# Antibody Fv designs against a helix-turn-helix domain protein

Target, a helix-turn-helix domain protein: MTQCERILKYLDEHGSITRAEAMSECGIANFTARVSDLRRDGVALDVETVTQKNRYGETVRFARYRREE

Starting Fv: VH: QVQLQESGAELMKPGASVKLSCKTSGYTSTTKRVEWLKQRPGHGLEWVGEIIMNYNFPKYNEKFKGRATFTADTSSNMAYMQLSSLTTEDSAIYYCARFVVNNKDREDYWGQGTSVTVSS VL: DIVMTQSPSSLSVSAGEKVTLSCKSSQSLLNDFNGKNKLAWYQQKPGQAPKLLIYGASKRASGVPDRFTGSGSGTDFTLTISSVQAEDLAVYYCQNDSRKQRTFGAGTKLELK

Structure prediction before any mutation:
Amino acid sequence: MTQCERILKYLDEHGSITRAEAMSECGIANFTARVSDLRRDGVALDVETVTQKNRYGETVRFARYRREE
Amino acid sequence: QVQLQESGAELMKPGASVKLSCKTSGYTSTTKRVEWLKQRPGHGLEWVGEIIMNYNFPKYNEKFKGRATFTADTSSNMAYMQLSSLTTEDSAIYYCARFVVNNKDREDYWGQGTSVTVSS
Amino acid sequence: DIVMTQSPSSLSVSAGEKVTLSCKSSQSLLNDFNGKNKLAWYQQKPGQAPKLLIYGASKRASGVPDRFTGSGSGTDFTLTISSVQAEDLAVYYCQNDSRKQRTFGAGTKLELK
Repeated sequence: MTQCERILKYLDEHGSITRAEAMSECGIANFTARVSDLRRDGVALDVETVTQKNRYGETVRFARYRREE
Repeated sequence: QVQLQESGAELMKPGASVKLSCKTSGYTSTTKRVEWLKQRPGHGLEWVGEIIMNYNFPKYNEKFKGRATFTADTSSNMAYMQLSSLTTEDSAIYYCARFVVNNKDREDYWGQGTSVTVSS
Repeated sequence: DIVMTQSPSSLSVSAGEKVTLSCKSSQSLLNDFNGKNKLAWYQQKPGQAPKLLIYGASKRASGVPDRFTGSGSGTDFTLTISSVQAEDLAVYYCQNDSRKQRTFGAGTKLELK
């Protein structure tokens, strides 16, 4: 199963994916390159910025991806 | 000049399997995704599912899960749908379609439809 | 399942009249990610494959005349044809275009008097 296929399967099962989840759940170190590959192949992806606090009370921001259309 | 050419009409008996094909052409493709739809007279349109051809990654409408199988041959630009355990309710026209998203527009391309008739 | 309900099931109008077709979904089609409604309208002329008219509830597909206007949000959507032409004789389907489940309404048949 290619890394892009792992992302597609994860999106199908879980609805969205972050870089952290791509690493921990899909074993993908270069998530940005895989997102680029998917888009080049016609997979439409929406991105939102998630803002939350970590366990140290710090505000963190990260991208969350979903398939669109 | 994207074009989709579907295989010819099929006359089938209940319990059989049918395999429909959809050849995509147009020399330049911005998407590898092919959708399959069913149209039964009096029942409108149903989405059967889709396949992302270059990943061989199918997704099925739950109604057809276990009976529909999508495959693809990217070297020949062919998408296939196999439907098993046919009943008279599977008598329909089946379309393949592609949707291309431009910067500001969306375009759709459809095959001409394949008629499947299942009769006892 | 997201059920799409269209009304009326059919209607007969004279050329030049304004027509409004209704489509209601059993669940909101508003994509909270991007604020866009995952609602499409299709036209199917006799003997032809369907053709995309409207996507995102209100955006016209390429080549669609501006007499076709989509509107609505959430669960209630309309397709308006501002001045019906003879070539608009067709069945019109609305579609939930979400990736979770794509479902169509039963269609509205537009006939000319």

All structures and binding outcomes here are computed predictions, and none was checked by experiment.

## The Asp41 region and CDR-L1

The first candidate changed the starting design, the initial parent, by H:T31S/H:K32Y/H:N54S (H: and L: mark the antibody chains, each numbered sequentially; unprefixed residues are the target's). H:Thr31 and H:Lys32 had grazed Asp41, and H:Asn54 had hydrogen-bonded to it. Predicted binding was essentially unchanged. All three replacements only brushed Asp41, suggesting that the hydrogen bond was dispensable.

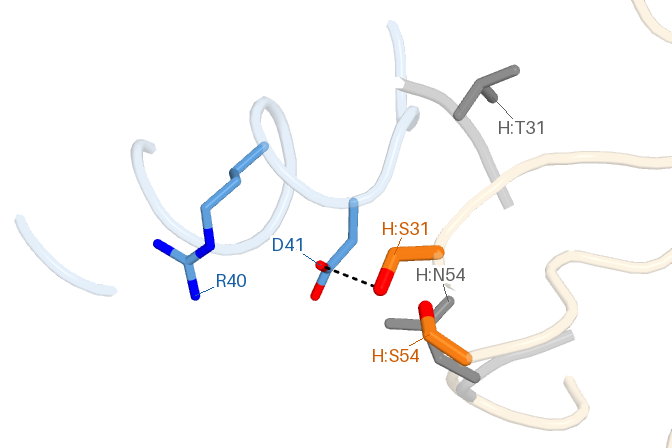
H:T31S and H:N54S near Arg40 and Asp41, with old side chains gray, new ones orange and target residues blue. Throughout, dashed lines are the polar contacts of just the one model drawn; the text goes by what most predictions agree on, which may be fewer bonds.

H:T31I/H:F57R/L:N34H came next. H:Thr31 had skimmed Asp41 and Gly42, H:Phe57 had rested on Leu8 and Lys9, and L:Asn34 had hydrogen-bonded to Asp46. The modelled interaction got far weaker, with no reliable pose. Putting arginine against a leucine and a lysine was a plausible cause, though the changes were not separated.

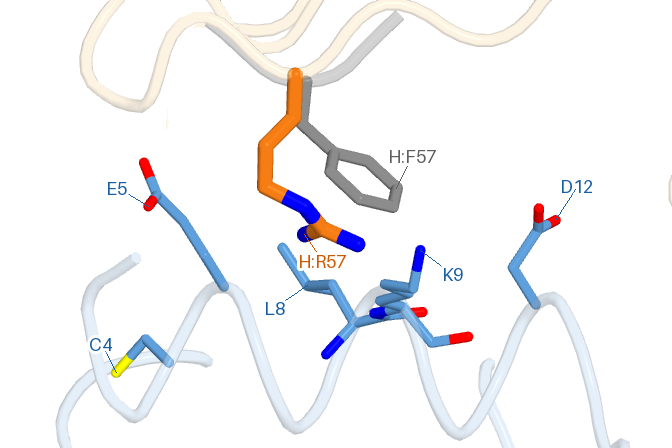
H:F57R overlaid on the parent's pose, with Leu8, Lys9 and Asp12.

In H:N54G/L:D32S/L:K38R, the old residues had supplied the Asp41 hydrogen bond, a faint touch on Arg66, and a salt bridge to Glu68 with packing on Glu69. Predicted binding held level. L:Arg38 packed on Glu69 and bonded to its backbone, while H:Lys32 reached Asp41 and L:Asn31 bonded to Asp46, perhaps offsetting the losses.

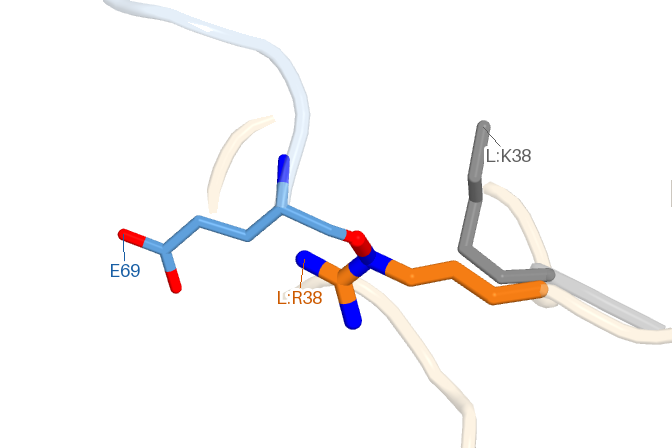
L:K38R beside Glu69.

H:T31G/L:F33L replaced the threonine near Asp41 and a ring lying across Asp46, Val47, Glu48 and Arg66. The modelled interaction stayed about as strong. Leucine packed only on Asp46, so the ring's wider coverage appeared not to be essential.

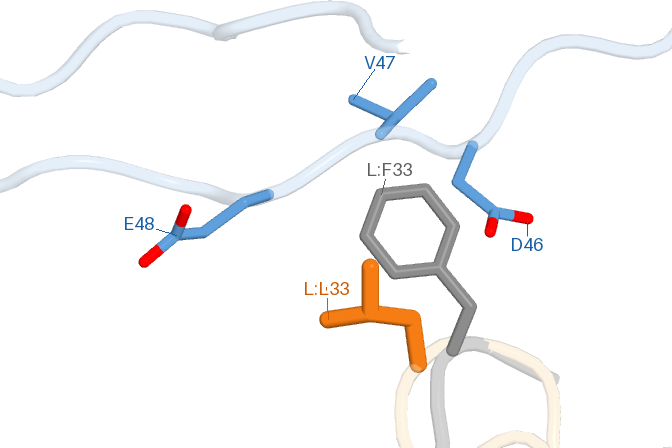
L:F33L against Asp46, Val47 and Glu48.

H:T30L/H:I52R/H:N54K altered a light contact with Gly42, an isoleucine just reaching Leu8, Val43 and Arg67, and the hydrogen bond to Asp41. Predicted binding was weaker, and the complex could not be placed with confidence. Arginine at H:52 would have faced both nonpolar side chains and a like charge, but any of the three could have contributed.

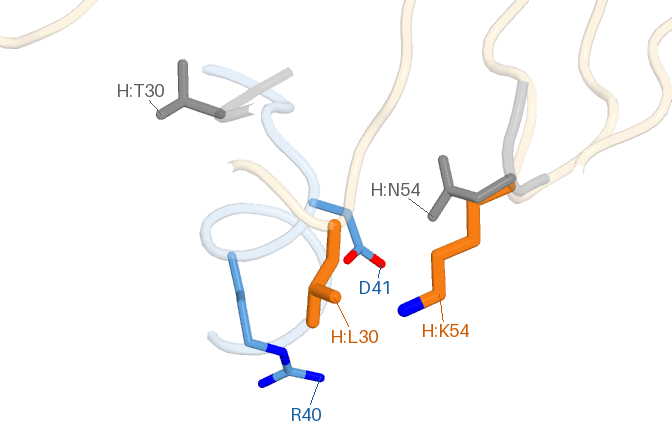
H:T30L and H:N54K overlaid on the parent's pose, near Arg40 and Asp41.

H:Y55K/L:R102I exchanged a tyrosine that nestled among Cys4, Glu5, Leu8, Leu38 and Asp41, hydrogen-bonding to the last. L:Arg102 had no lasting contact. The pair was predicted to destabilize the complex severely, and no dependable pose emerged. Loss of the tyrosine was the likelier reason, since a flexible, charged lysine is a poor substitute for a ring in a partly hydrophobic site.

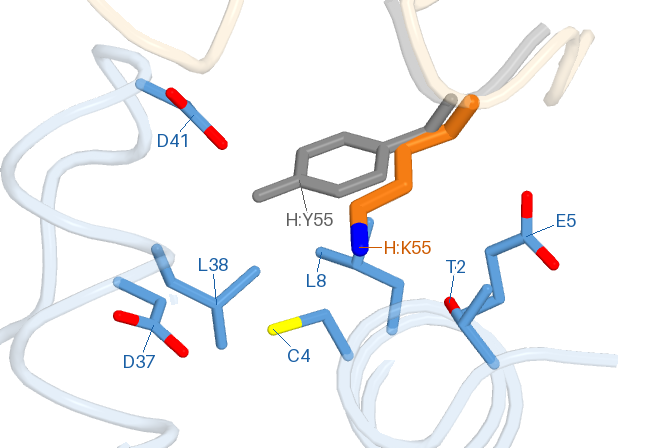
H:Y55K overlaid on the parent's pose, among Cys4, Glu5, Leu8, Leu38 and Asp41.

## The target's C-terminal end and the flanking contacts

L:R99K replaced an arginine that packed on Arg67 and Glu69, despite sharing the former's charge. It made no appreciable difference to predicted binding. The lysine lost that packing and sat near Arg66, apparently trading one repulsion for another, while H:Thr30 gained a backbone hydrogen bond with Gly42.

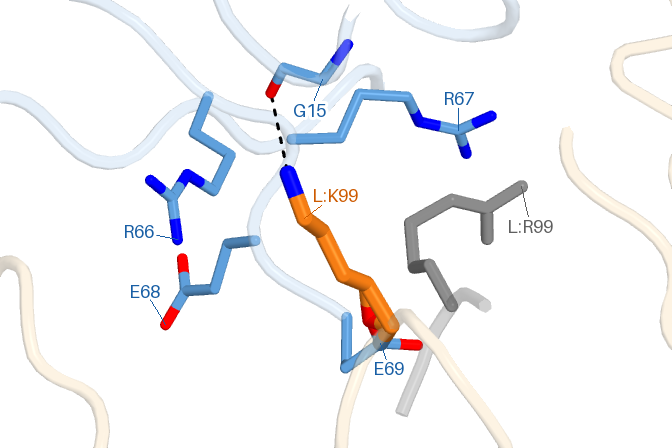
L:R99K near Arg66, Arg67, Glu68 and Glu69.

H:R33T/L:D97S changed two residues with no steady hold on the target. The modelled interaction got stronger, and this candidate became the parent. H:Thr33 still made no contact and L:Ser97 only grazed Glu69, but H:Arg106 gained a salt bridge to Glu68 and L:Ser98 a hydrogen bond to Glu69. The benefit therefore looked indirect, possibly because removing an aspartate eased the approach of the acidic tail.

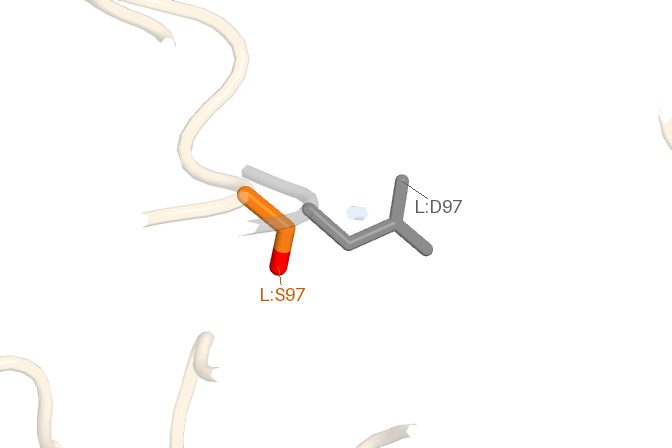
L:D97S, with no target residue near enough to draw.

H:F57L/H:K59G/L:F33M replaced the ring on Leu8 and Lys9, the salt bridge to Asp12, and the ring over the Asp46 strand. Predicted binding was much weaker. Methionine kept most of its predecessor's contacts, whereas leucine held only Leu8 and glycine nothing. The H:Ile52 packing on Leu8 and the L:Ser98 bond to Glu69 also disappeared. A loosened grip on the target's first helix seemed the main cost.

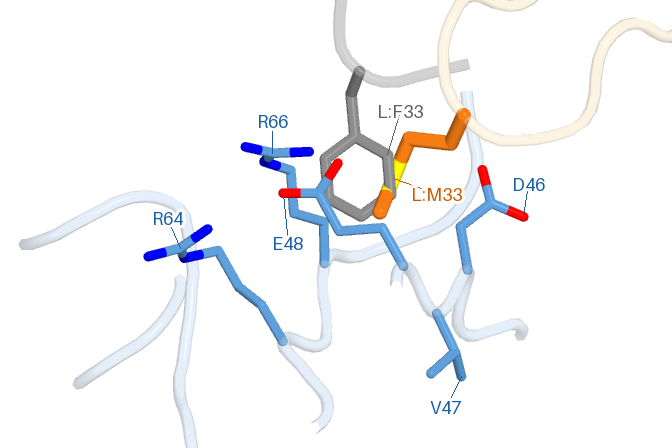
L:F33M beside Asp46, Val47, Glu48, Arg64 and Arg66.

H:T31N altered a residue that now merely skimmed Gly42. The modelled interaction was much the same. Asparagine lightly touched Asp41 and Gly42, as expected of a peripheral position, and L:Phe33 gained packing on Arg64.

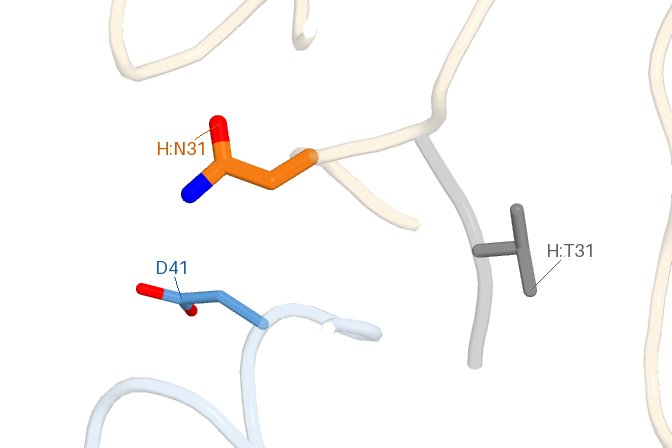
H:T31N near Asp41.

With L:S97L, the serine grazing Glu69 gave way to a larger, nonpolar residue. Predicted binding showed no real change. Leucine made equally little contact, and L:Ser98 lost its bond to Glu69 at no evident cost.

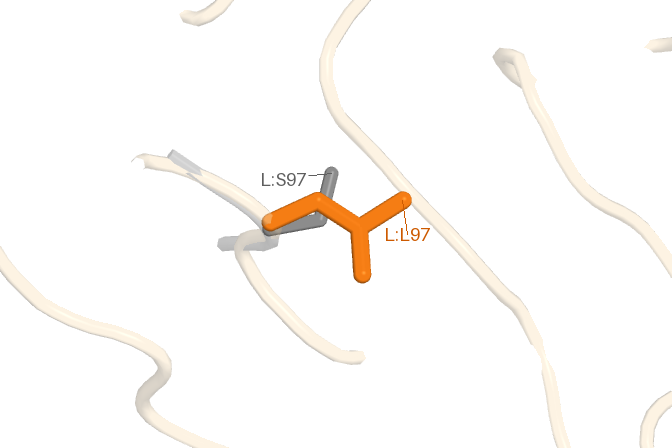
L:S97L, shown without target residues because none lay close enough.

In H:T31A/H:N102E/L:N31D, the original residues had respectively brushed Gly42, made no steady contact, and brushed Glu69. The combination was predicted to stabilize the complex and was carried forward. L:Asp31 formed a salt bridge with Arg66, although it also lay near the like-charged Glu69. Neither new heavy-chain residue engaged the target, making the bridge the most visible explanation, though it was never tested alone.

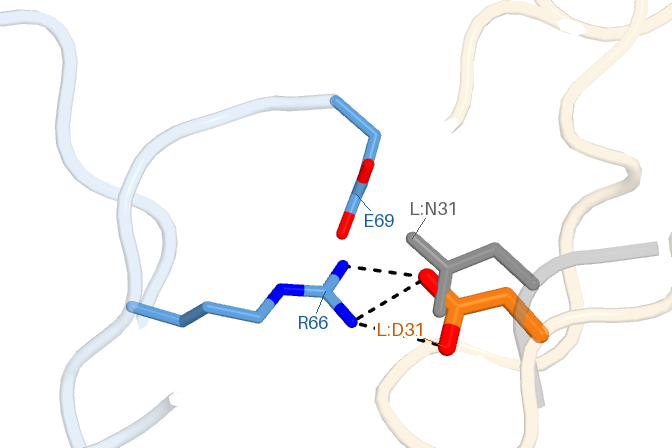
L:N31D with Arg66 and Glu69.

## CDR-H2 and the light chain around Glu69

H:I52R/L:K38R/L:S97Y replaced an isoleucine by then packed on Leu8 and Val43, a lysine lying against Glu69, and a serine just touching it. The modelled interaction became far weaker, leaving no trustworthy pose. L:K38R had been tolerated earlier, so suspicion fell on the charge at H:52 or the bulk at L:97.

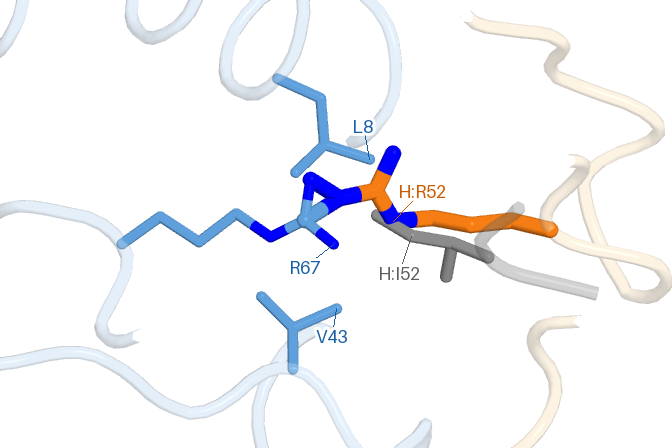
H:I52R beside Leu8, Val43 and Arg67.

H:I52R/L:R99Y paired the same isoleucine change with removal of an arginine that lay along Arg67, Glu68 and Glu69 and bonded through its backbone to Glu69. Predicted binding again fell sharply, without a credible pose. Every candidate carrying H:Arg52 had lost its pose, which pointed to that residue and left the tyrosine's own effect unknown.

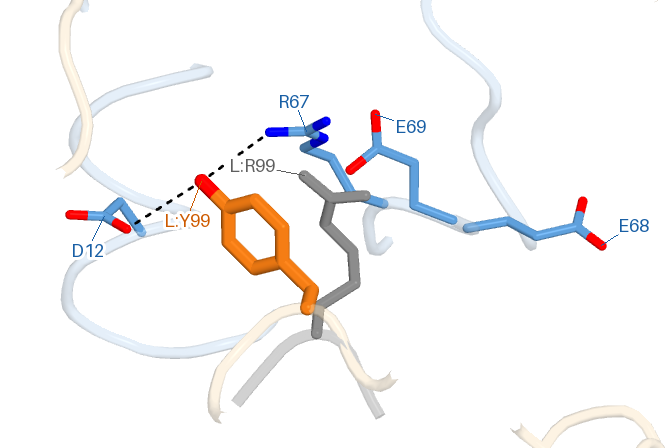
L:R99Y near Asp12, Arg67, Glu68 and Glu69.

H:N54K/L:K38I/L:S97Y changed an asparagine now only grazing Asp41, along with the lysine packed on Glu69 and the serine brushing it. Predicted binding was stronger, giving a new parent. H:Lys54 packed on Asp41 and formed a salt bridge with it, while L:Ile38 and L:Tyr97 both lay against Glu69. H:Ile52 also gained packing on Arg67, and L:Arg99 bonded to the Glu68 backbone. Charge pairing and fuller packing may both have helped. H:N54K and L:S97Y had each appeared with H:I52R before, further implicating that arginine in the earlier losses.

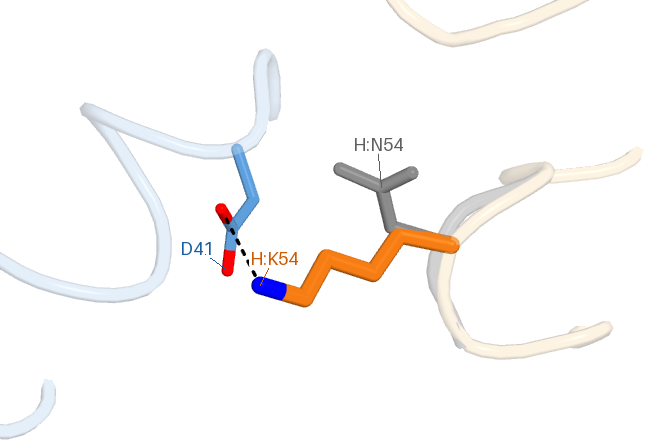
H:N54K beside Asp41.

H:F57L/L:S98D replaced a ring spanning Leu8, Lys9 and Asp12 and a serine at the edge of Glu69. The modelled interaction got weaker. Leucine again reached only Leu8, and the aspartate put negative charge near Glu69. Reduced packing, repulsion or both could have been responsible.

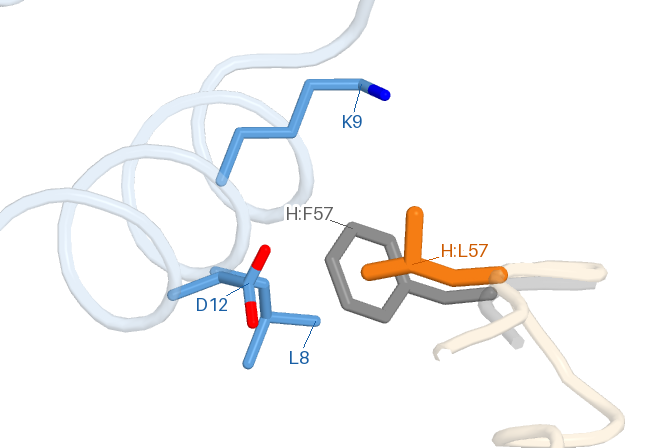
H:F57L against Leu8, Lys9 and Asp12.

H:I52Y/H:K59R enlarged the residue packed on Leu8, Val43 and Arg67 and the one paired with Asp12. These changes were predicted to destabilize the complex greatly. Arginine preserved the salt bridge, while tyrosine kept Val43 and Arg67 but lost Leu8. A poor fit of the ring was the more likely cause, although the contacts hardly explained so large a drop.

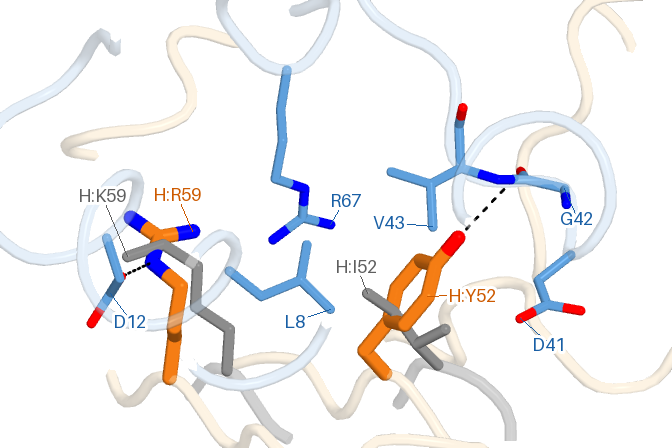
H:I52Y and H:K59R with Leu8, Asp12, Val43 and Arg67.

H:P58R replaced a proline that had no stable target contact. The modelled interaction got stronger, and the change was kept. The arginine made no steady contact either, but H:Thr30 and H:Ala31 gained hydrogen bonds with Asp41, while H:Ile52 came off Leu8 and Arg67, and H:Phe57 off Lys9. Removing the proline may have let the heavy-chain loops settle differently, though the contacts did not establish a mechanism.

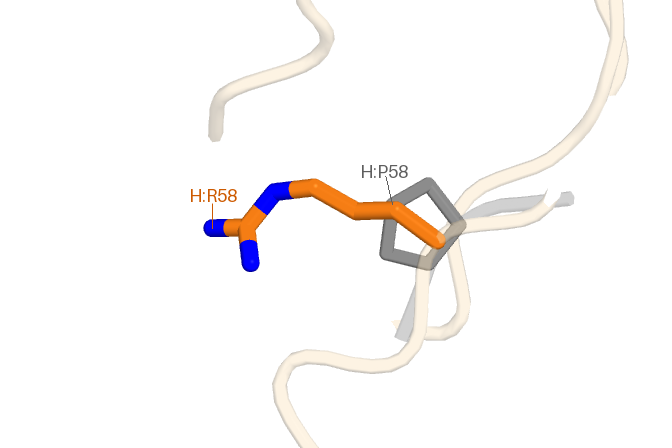
H:P58R, with no target residue within drawing range.

## What the predictions favor

That last candidate was the best overall, with a confidently modelled interface and far stronger predicted binding than the start. It carried H:T31A/H:R33T/H:N54K/H:P58R/H:N102E and L:N31D/L:K38I/L:D97Y.

Final Fv: VH: QVQLQESGAELMKPGASVKLSCKTSGYTSTAKTVEWLKQRPGHGLEWVGEIIMKYNFRKYNEKFKGRATFTADTSSNMAYMQLSSLTTEDSAIYYCARFVVENKDREDYWGQGTSVTVSS VL: DIVMTQSPSSLSVSAGEKVTLSCKSSQSLLDDFNGKNILAWYQQKPGQAPKLLIYGASKRASGVPDRFTGSGSGTDFTLTISSVQAEDLAVYYCQNYSRKQRTFGAGTKLELK

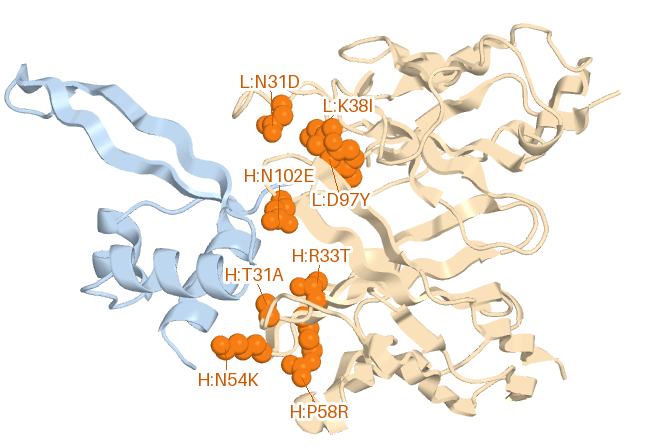
The final complex, with the target pale blue, the binder pale orange and side chains differing from the start as orange spheres.

The predictions favored aromatic residues on the helical face around Leu8: tyrosine at H:55, reaching Cys4, Leu38 and Asp41, and phenylalanine at H:57. Beside them, H:52 appeared to need a compact hydrophobic residue such as isoleucine.

Complementary charges surrounded this core. In the final model, H:Lys54 paired with Asp41, H:Lys59 with Asp12, H:Lys104 with Asp46, H:Glu50 with Arg67 and L:Asp31 with Arg66. Asp41 also took hydrogen bonds from H:Thr30 and H:Ala31. The Glu68–Glu69 tail accepted packing from H:Val101, L:Ile38 and L:Tyr97, and its backbone bonded to H:Arg106, L:Arg99 and L:Arg102. Small residues were interchangeable at H:31, and L:33 tolerated leucine. Positions without steady contacts, such as H:58, could still matter.

On mostly combined changes, the predictions argued against arginine or tyrosine at H:52, giving up either CDR-H2 ring, removing the positive charge at H:59, and placing aspartate at L:97 or L:98 near the acidic tail.